Mutating a nanobody against a Pseudoalteromonas antitoxin domain

The target was the antitoxin Xre/MbcA/ParS-like toxin-binding domain-containing protein from Pseudoalteromonas.

Target sequence: MSQEQDAWEKFLSLCQKGFISCTFSDELTEVCGGDANVASVVYYHNKDNALKWMRSKVPALKDKTPAFCARSDMPLLKTVLMSFPC

Starting nanobody, numbered sequentially along the chain: EVQLVESGGGLVQPGGSLRLSCAASGYTSSISAYGWYRQAPGKGREFVAAIYEEDVTFYADSVKGRFTISRDNSKNTVYLQMNSLRAEDTAVYYCAAVLYGQPGLAYWGQGTQVTVSS

Co-folded model of the target and the binder:
């Protein structure tokens, strides 16, 4: 199992704990393609700005929006959400 | 913007210890996580350790039990305590930081050389 996969799983546990306090969790999950785990990571990084970030063009996503990538290129979105580029 | 400056590298014998420091400046209150990476000659950059909110830490398997990441927020500094050093730990060590609202965009230091040799 790769070190990046192990880090993702542990990081996800941290994010899931914080996501409990997210008052817009259902909406964020929907924008993340129904993936609550991805939504929890987006919330960790962006907090109350998470929905705005999902709709904004992001250079690390080749200037696509995260919402677009959640529908069409989830691997690219997850790479960016790991916080540190390789 | 954030700037990172590593220090503490050097030459050490196998089994020895070093403590690396990374001083952050600029918009340091916006930092969501710090990390350490390393790169040996002719190899790709390798994850070493990271520290997140609530001091939640992660380590590469190759360093677990020997390295400890920590931070002192009053000094905007992150540390890597490296114990039981081995020849394979020889590398340039880089500090990295990521800001809230900018996932996937890391700020990197210039690196500090660690050489483990008898």
């Amino acid at each position: 199992m790769s070190q990046e996969q192990d880090a993702w799983e542990k990081f996800l546990s941290l994010c899931q704990k914080g996501f409990i306090s997210c008052t817009f969790s259902d909406e964020l999950t929907e924008v993340c393609g129904g993936d609550a785990n991805v939504a929890s990571v987006v919330y960790y990084h962006n907090k109350d700005n998470a929905l705005k970030w999902m709709r904004s063009k992001v250079p690390a996503l080749k200037d696509k929006t995260p919402a677009f990538c959640a529908r069409s290129d989830m691997p690219l979105l997850k790479t960016v959400l790991m916080s540190f580029p390789c | 913007e954030v700037q990172l400056v590593e220090s503490g590298g050097g030459l050490v014998q196998p089994g020895g210890s070093l403590r690396l420091s990374c001083a952050a400046s600029g918009y340091t209150s916006s930092i969501s996580a710090y990390g350490w990476y390393r790169q040996a000659p002719g190899k790709g950059r390798e994850f070493v350790a990271a520290i997140y909110e609530e001091d939640v830490t992660f380590y590469a398997d190759s360093v677990k039990g020997r390295f400890t990441i920590s931070r002192d927020n009053s000094k905007n500094t992150v540390y890597l305590q490296m114990n039981s050093l081995r020849a394979e730990d020889t590398a340039v060590y880089y500090c990295a930081a990521v800001l809230y609202g900018q996932p996937g965009l890391a700020y990197w230091g210039q690196g500090t050389q660690v050489t483990v040799s008898s």

Every structure and binding outcome here came from computational prediction, and none was measured.

Predicted binding with the first variant, S32H/G35P/P103T, worsened. In the starting design, which served as the current lead, S32 in CDR1 made a backbone hydrogen bond to the target's Y44, and G35 lay at the edge of its F84. P103 in CDR3 rested against target H45 and W53. The variant had no reliable placement on the target, so we could not tell which mutation was responsible.

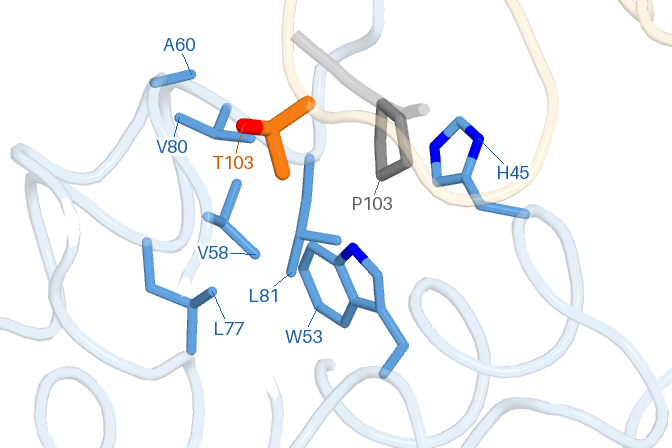
P103T near target H45 and W53, with the old side chain in gray, the new one in orange and target residues in blue. Each close-up shows one of several predicted models, with close polar atoms joined by dashes; the discussion ignores those that don't recur across predictions.

The variant F58Y/P103N underperformed the current lead in the prediction. F58 in CDR2 had leaned on the target's K10 and F11, and P103 on its H45 and W53. Both mutations put polar groups where nonpolar side chains had packed, a possible cost, though the modelled complex was too uncertain to show it.

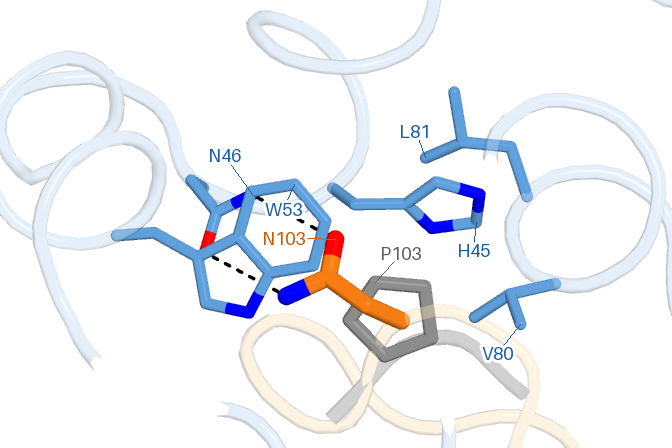
P103N with target H45, N46 and W53.

Under V98L/Y100D/P103W, all in CDR3, the predicted affinity moved upward. Where V98 had touched target S83 and F84, leucine met F84 and P85. Y100 had simply lain against the target's K47, whereas aspartate formed a salt bridge with it. Tryptophan kept the proline's contacts with H45 and W53 and reached on to L81 and P85.

The whole binder shifted too. Its F47 met target F84, Y52 met H45, and E53 gained a hydrogen bond to Y44, while S32 lost its bond to Y44 and both Y52 and V56 left L14. Charge pairing and broader hydrophobic packing could each have helped, but they arrived together. This variant became the current lead.

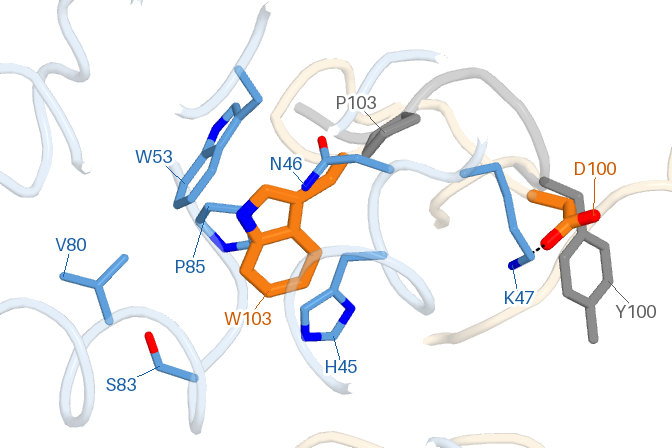
P103W and Y100D with target H45, K47, W53 and P85.

Of the two, the current lead and E53H/G104A, the better predicted binder was the lead. E53 in CDR2 had lain against target L14 and Y44, hydrogen bonding to the latter, while G104 in CDR3 only grazed P85. Histidine may have been unable to reproduce that bond, but no trustworthy pose emerged to check.

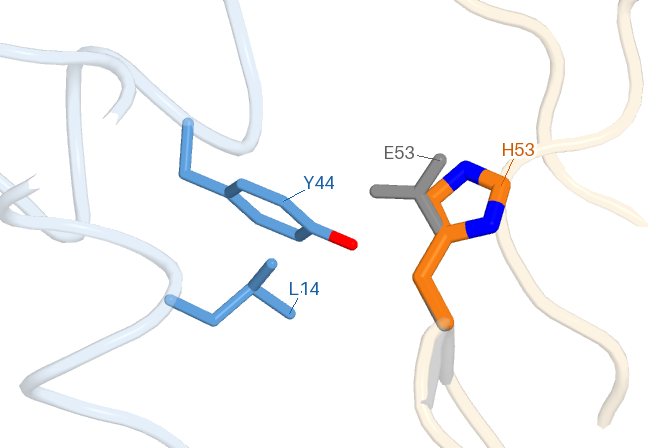
E53H with target L14 and Y44.

Modelled binding with L98N/D100Y/W103P worsened. This variant restored the starting residues at 100 and 103, giving up the aspartate paired with target K47 and the tryptophan spread over H45, W53, L81 and P85. It also put a polar amide in place of the leucine against F84 and P85. The pose was unresolved, but the result fitted the idea that this CDR3 combination mattered.

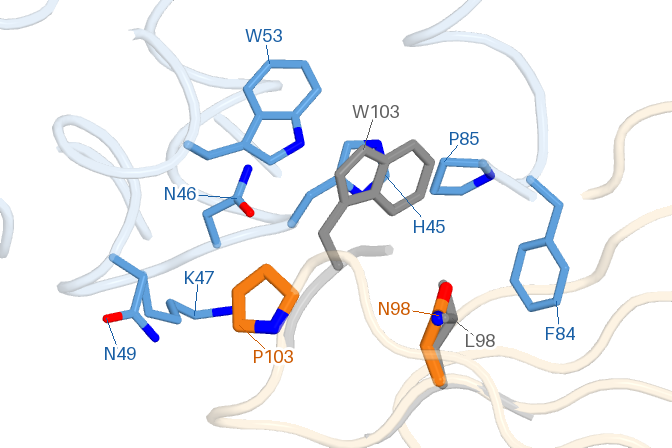
W103P and L98N with target H45, W53, F84 and P85.

Next, E53Y/F58Y was predicted to underperform the current lead by a wide margin. E53 had been bonded to the target's Y44, and F58 at this stage sat against its W8 and F11. A bulky ring at 53 or an extra hydroxyl at 58 might have fitted poorly. Without a dependable structure, those remained guesses.

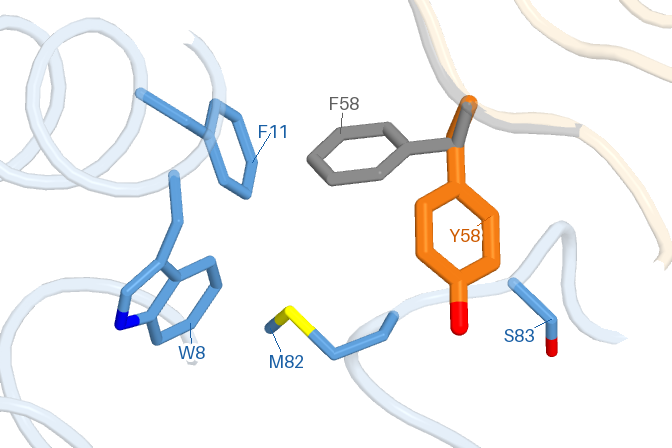
F58Y with target W8, F11 and M82.

Under Y52Q, the computed affinity moved sharply downward. This CDR2 tyrosine had nestled among the target's F11, Y44 and H45, and the variant could not be placed with confidence. Since it was a single mutation, we could infer that a flexible polar side chain was a poor substitute for a ring in that aromatic cluster.

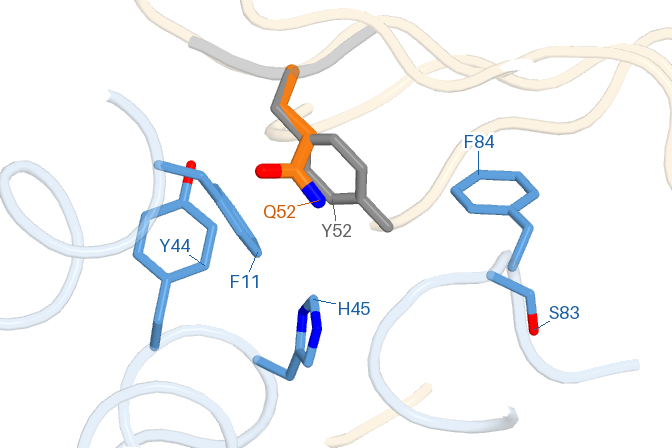
Y52Q with target F11, Y44 and H45.

Between the current lead and S32Y/A96G, the better predicted binder was the variant. S32 had only brushed target Y44, whereas tyrosine packed against it. At 96 in CDR3, alanine and glycine alike were marginal neighbours of target F84. Elsewhere, the binder's F47, F58 and W108 gained contacts with S83, M82 and F84, respectively. The new ring may have helped, as may the room left by glycine. Both mutations were carried forward in the new lead.

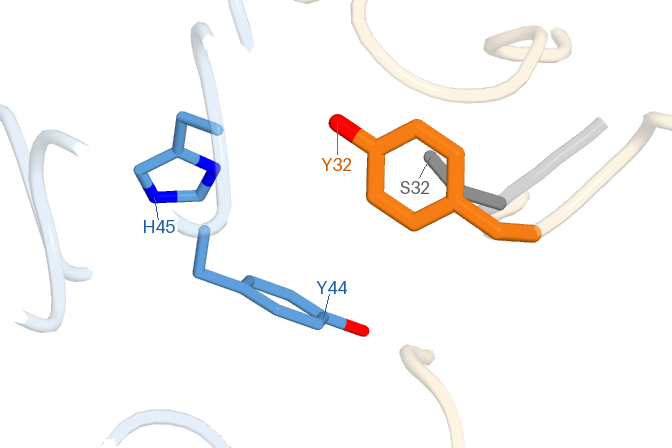
S32Y with target Y44 and H45.

Predicted binding with G96R worsened. Unlike glycine, arginine reached the backbone of target P85 and hydrogen bonded to it, and the binder's Y32 and A33 also gained contacts. However, Y52 lost a hydrogen bond to the target's S83 backbone, W103 lost one to H45, and W108 came off F84. The long side chain apparently made its own bond at its neighbours' expense.

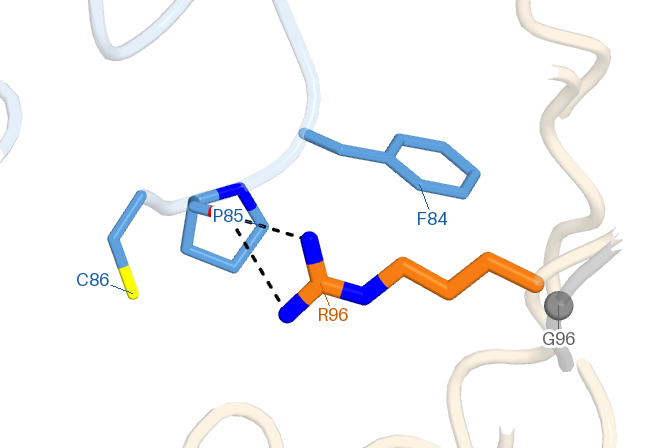
G96R with target F84, P85 and C86.

The variant E53D/E54D/G96L fell far short of the current lead in the prediction. Alongside E53 and its bond to target Y44, E54 in CDR2 had touched L14 and formed a salt bridge with K17. Aspartates keep the charge but have less reach, and leucine added bulk beside target F84. With no credible pose, we could not separate those effects.

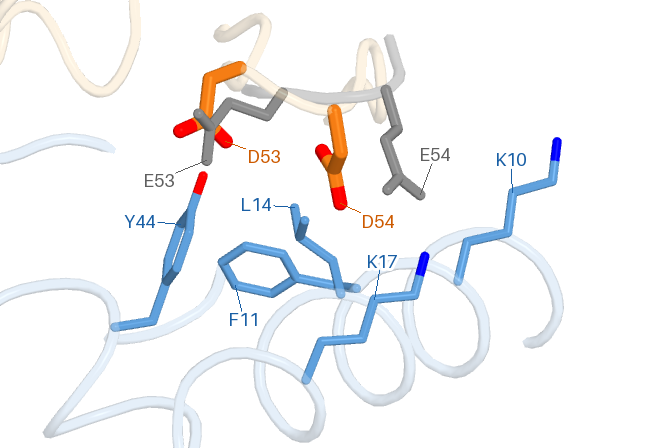
E53D and E54D with target L14, K17 and Y44.

Under L98F, the expected affinity moved downward. Leucine had contacted both F84 and P85 on the target, while phenylalanine kept only F84. The binder's Y32 gained a bond to H45 and W103 touched N46, but W103 lost its hydrogen bonds to H45, and F47 left F84. The larger, flatter side chain seemed to disturb the fit around it.

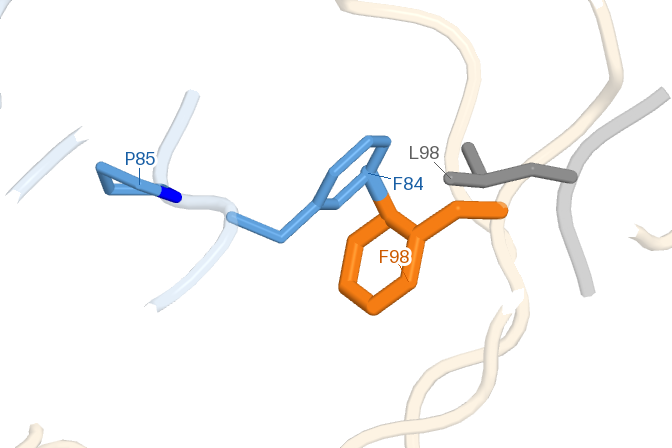
L98F with target F84 and P85.

Of the current lead and Y32G/T57W/G101P, the lead was by far the better predicted binder. The variant removed the ring resting on target Y44, enlarged a CDR2 residue that had skimmed A7, and put proline into CDR3 beside H45, N46, K47 and N49. Lost packing, crowding and a constrained loop were all plausible causes, and the uncertain structure did not distinguish them.

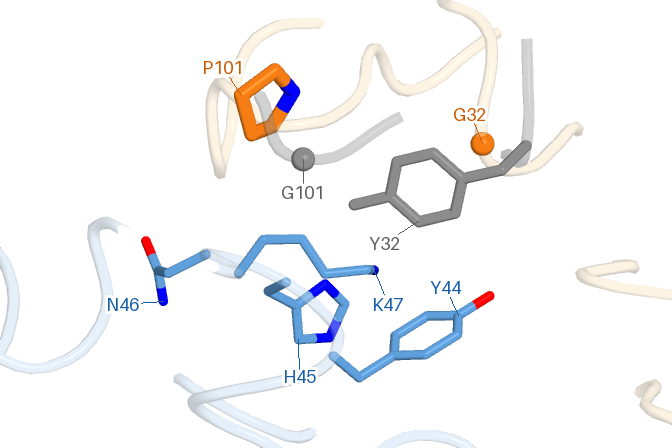
G101P and Y32G with target Y44, H45, N46 and K47.

Computed binding with Y32V worsened. No convincing pose was found, but this variant tested position 32 alone. Valine is hydrophobic yet short, which suggested that packing on the target's Y44 benefited from tyrosine's reach or its flat ring.

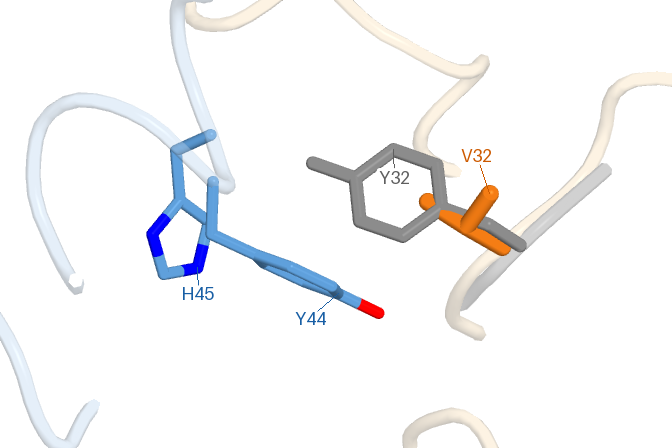
Y32V with target Y44 and H45.

Set against the current lead, G35D was predicted to underperform badly. Glycine had made only glancing contact with target F84, and the variant's position on the target was unclear. Aspartate probably brought both bulk and an unpaired charge into a tight, hydrophobic spot.

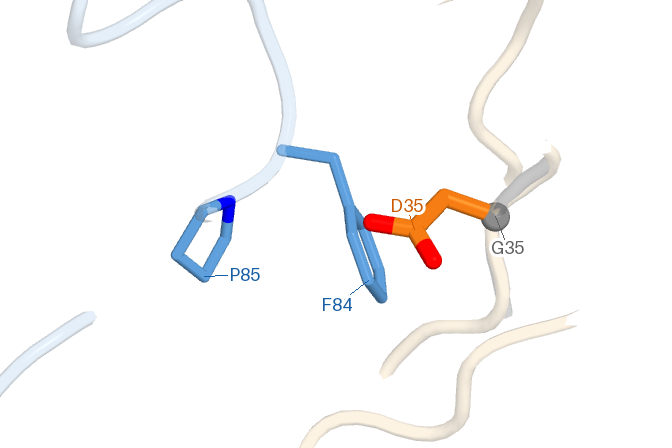
G35D with target F84 and P85.

Under Y52F, the predicted affinity hardly moved. Phenylalanine gave up the hydrogen bond to the target's S83 backbone, but stayed against F11, Y44 and H45 and added F84. Elsewhere, the binder's Y32 and G101 gained contacts while F47, F58 and W103 lost some. Taken with Y52Q, this suggested that the ring mattered and the hydroxyl was dispensable. The current lead kept its tyrosine.

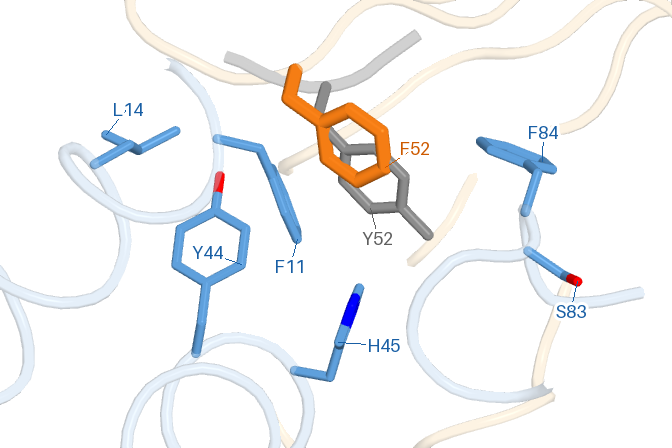
Y52F with target F11, Y44, H45, S83 and F84.

Between the current lead and Y32W/G35V, the prediction strongly favored the lead. Tryptophan offered a larger ring to target Y44, and valine added a branched side chain next to F84. The complex could not be modelled reliably. Crowding at 35 would have agreed with the aspartate result, so this did not establish that tryptophan was unsuitable at 32.

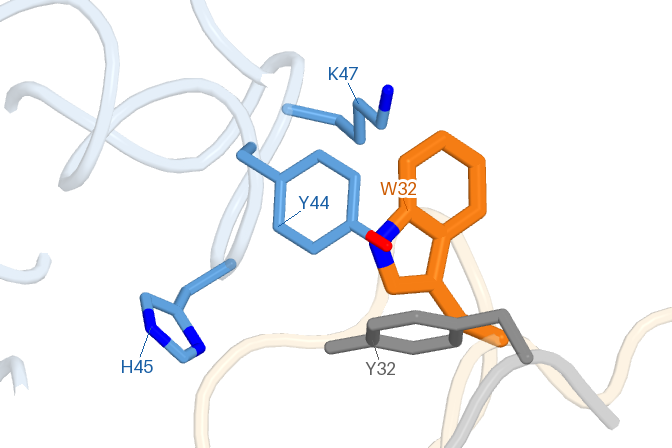
Y32W with target Y44, H45 and K47.

Predicted binding with G104S improved greatly. Serine, like the glycine before it, made only faint contact with target P85, so the contacts did not explain the gain. It may have steadied CDR3 next to the binder's W103, though that was conjecture. This variant became the current lead.

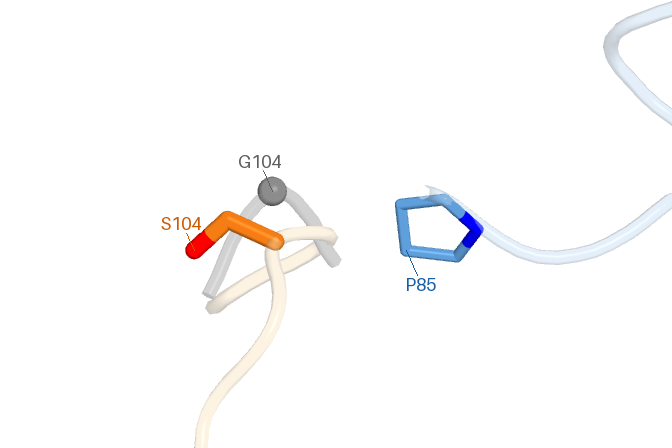
G104S with target P85.

The variant G96L, this time a lone mutation, underperformed the current lead by a large predicted margin. Leucine packed against the target's F84, which glycine had scarcely reached, and the binder's Y52 gained contact with F84 and Y32 with H45. Yet W103 lost its backbone hydrogen bond to H45. As with arginine, filling position 96 appeared to unsettle the contacts nearby.

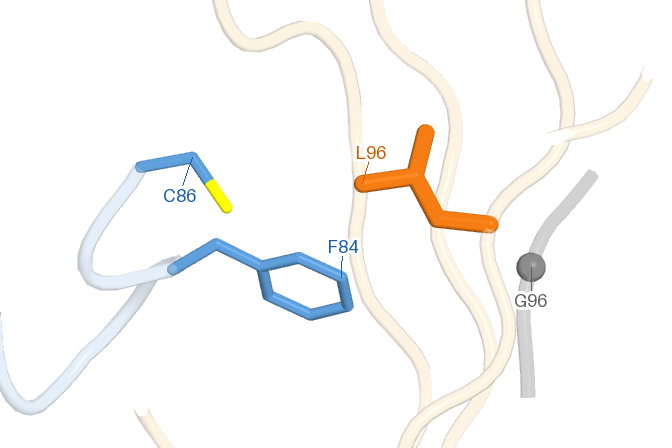
G96L with target F84 and C86.

Under Y32P/F58L/L98I, the modelled affinity moved steeply downward. Proline made no stable target contact where tyrosine had met Y44, and the binder's E53 also stopped packing against Y44. Leucine at 58 kept target F11 and M82 but lost A7, while isoleucine at 98 retained F84 and P85. Thinner coverage of Y44 was a likely contributor, although no mutation could be singled out.

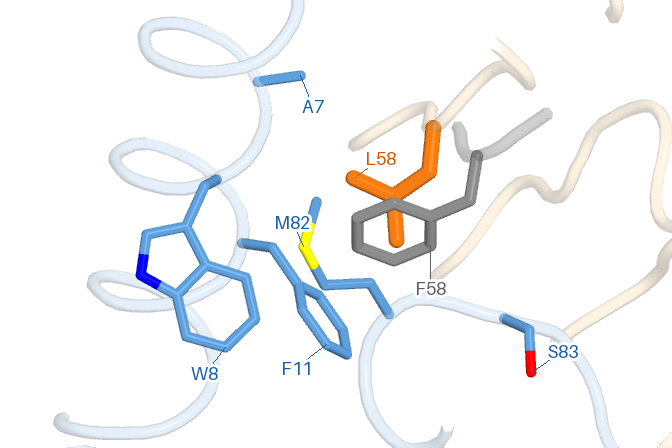
F58L with target A7, F11 and M82.

The best design overall was therefore S32Y/A96G/V98L/Y100D/P103W/G104S. It was predicted to bind far better than the starting nanobody, with moderate confidence in the modelled interface.

Final sequence: EVQLVESGGGLVQPGGSLRLSCAASGYTSSIYAYGWYRQAPGKGREFVAAIYEEDVTFYADSVKGRFTISRDNSKNTVYLQMNSLRAEDTAVYYCGALLDGQWSLAYWGQGTQVTVSS

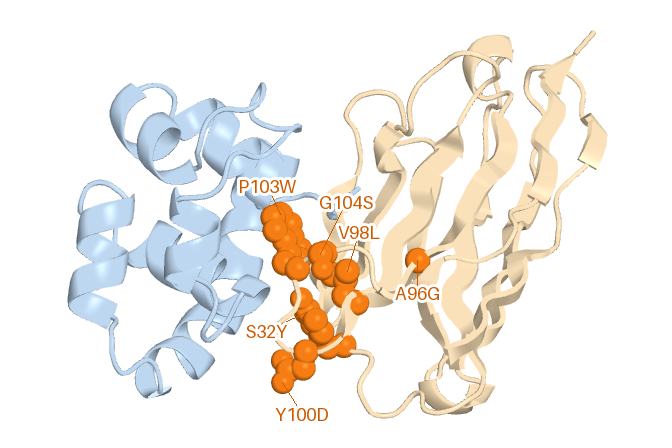
The final complex, with the target in pale blue, the binder in pale orange and side chains that differ from the start as orange spheres.

So what did this target want? The predictions favored aromatic side chains against its aromatic surface: tyrosine at binder position 32 on Y44, and tyrosine or phenylalanine at 52 among F11, Y44 and H45. The best design also had F58 over target A7, F11 and M82, and W103 hydrogen bonding to H45 while spanning W53, V80, L81, F84 and P85. Leucine suited 98 better than phenylalanine, joining the binder's F47, A50 and W108 around target F84.

Around that core, the favored design paired binder D100 with target K47, E54 with K17 and K64 with E4, and bonded E53 to Y44. Those residues, like F58 and W103, were never changed alone, so their individual worth was less certain. Serine at 104 was strongly favored over glycine, for reasons the contacts left open.

The predictions argued for keeping glycine at 35 and 96, and against losing the rings at 32 and 52. Above all, they disfavored larger side chains beside target F84 that came at the cost of W103's hydrogen bonding to H45.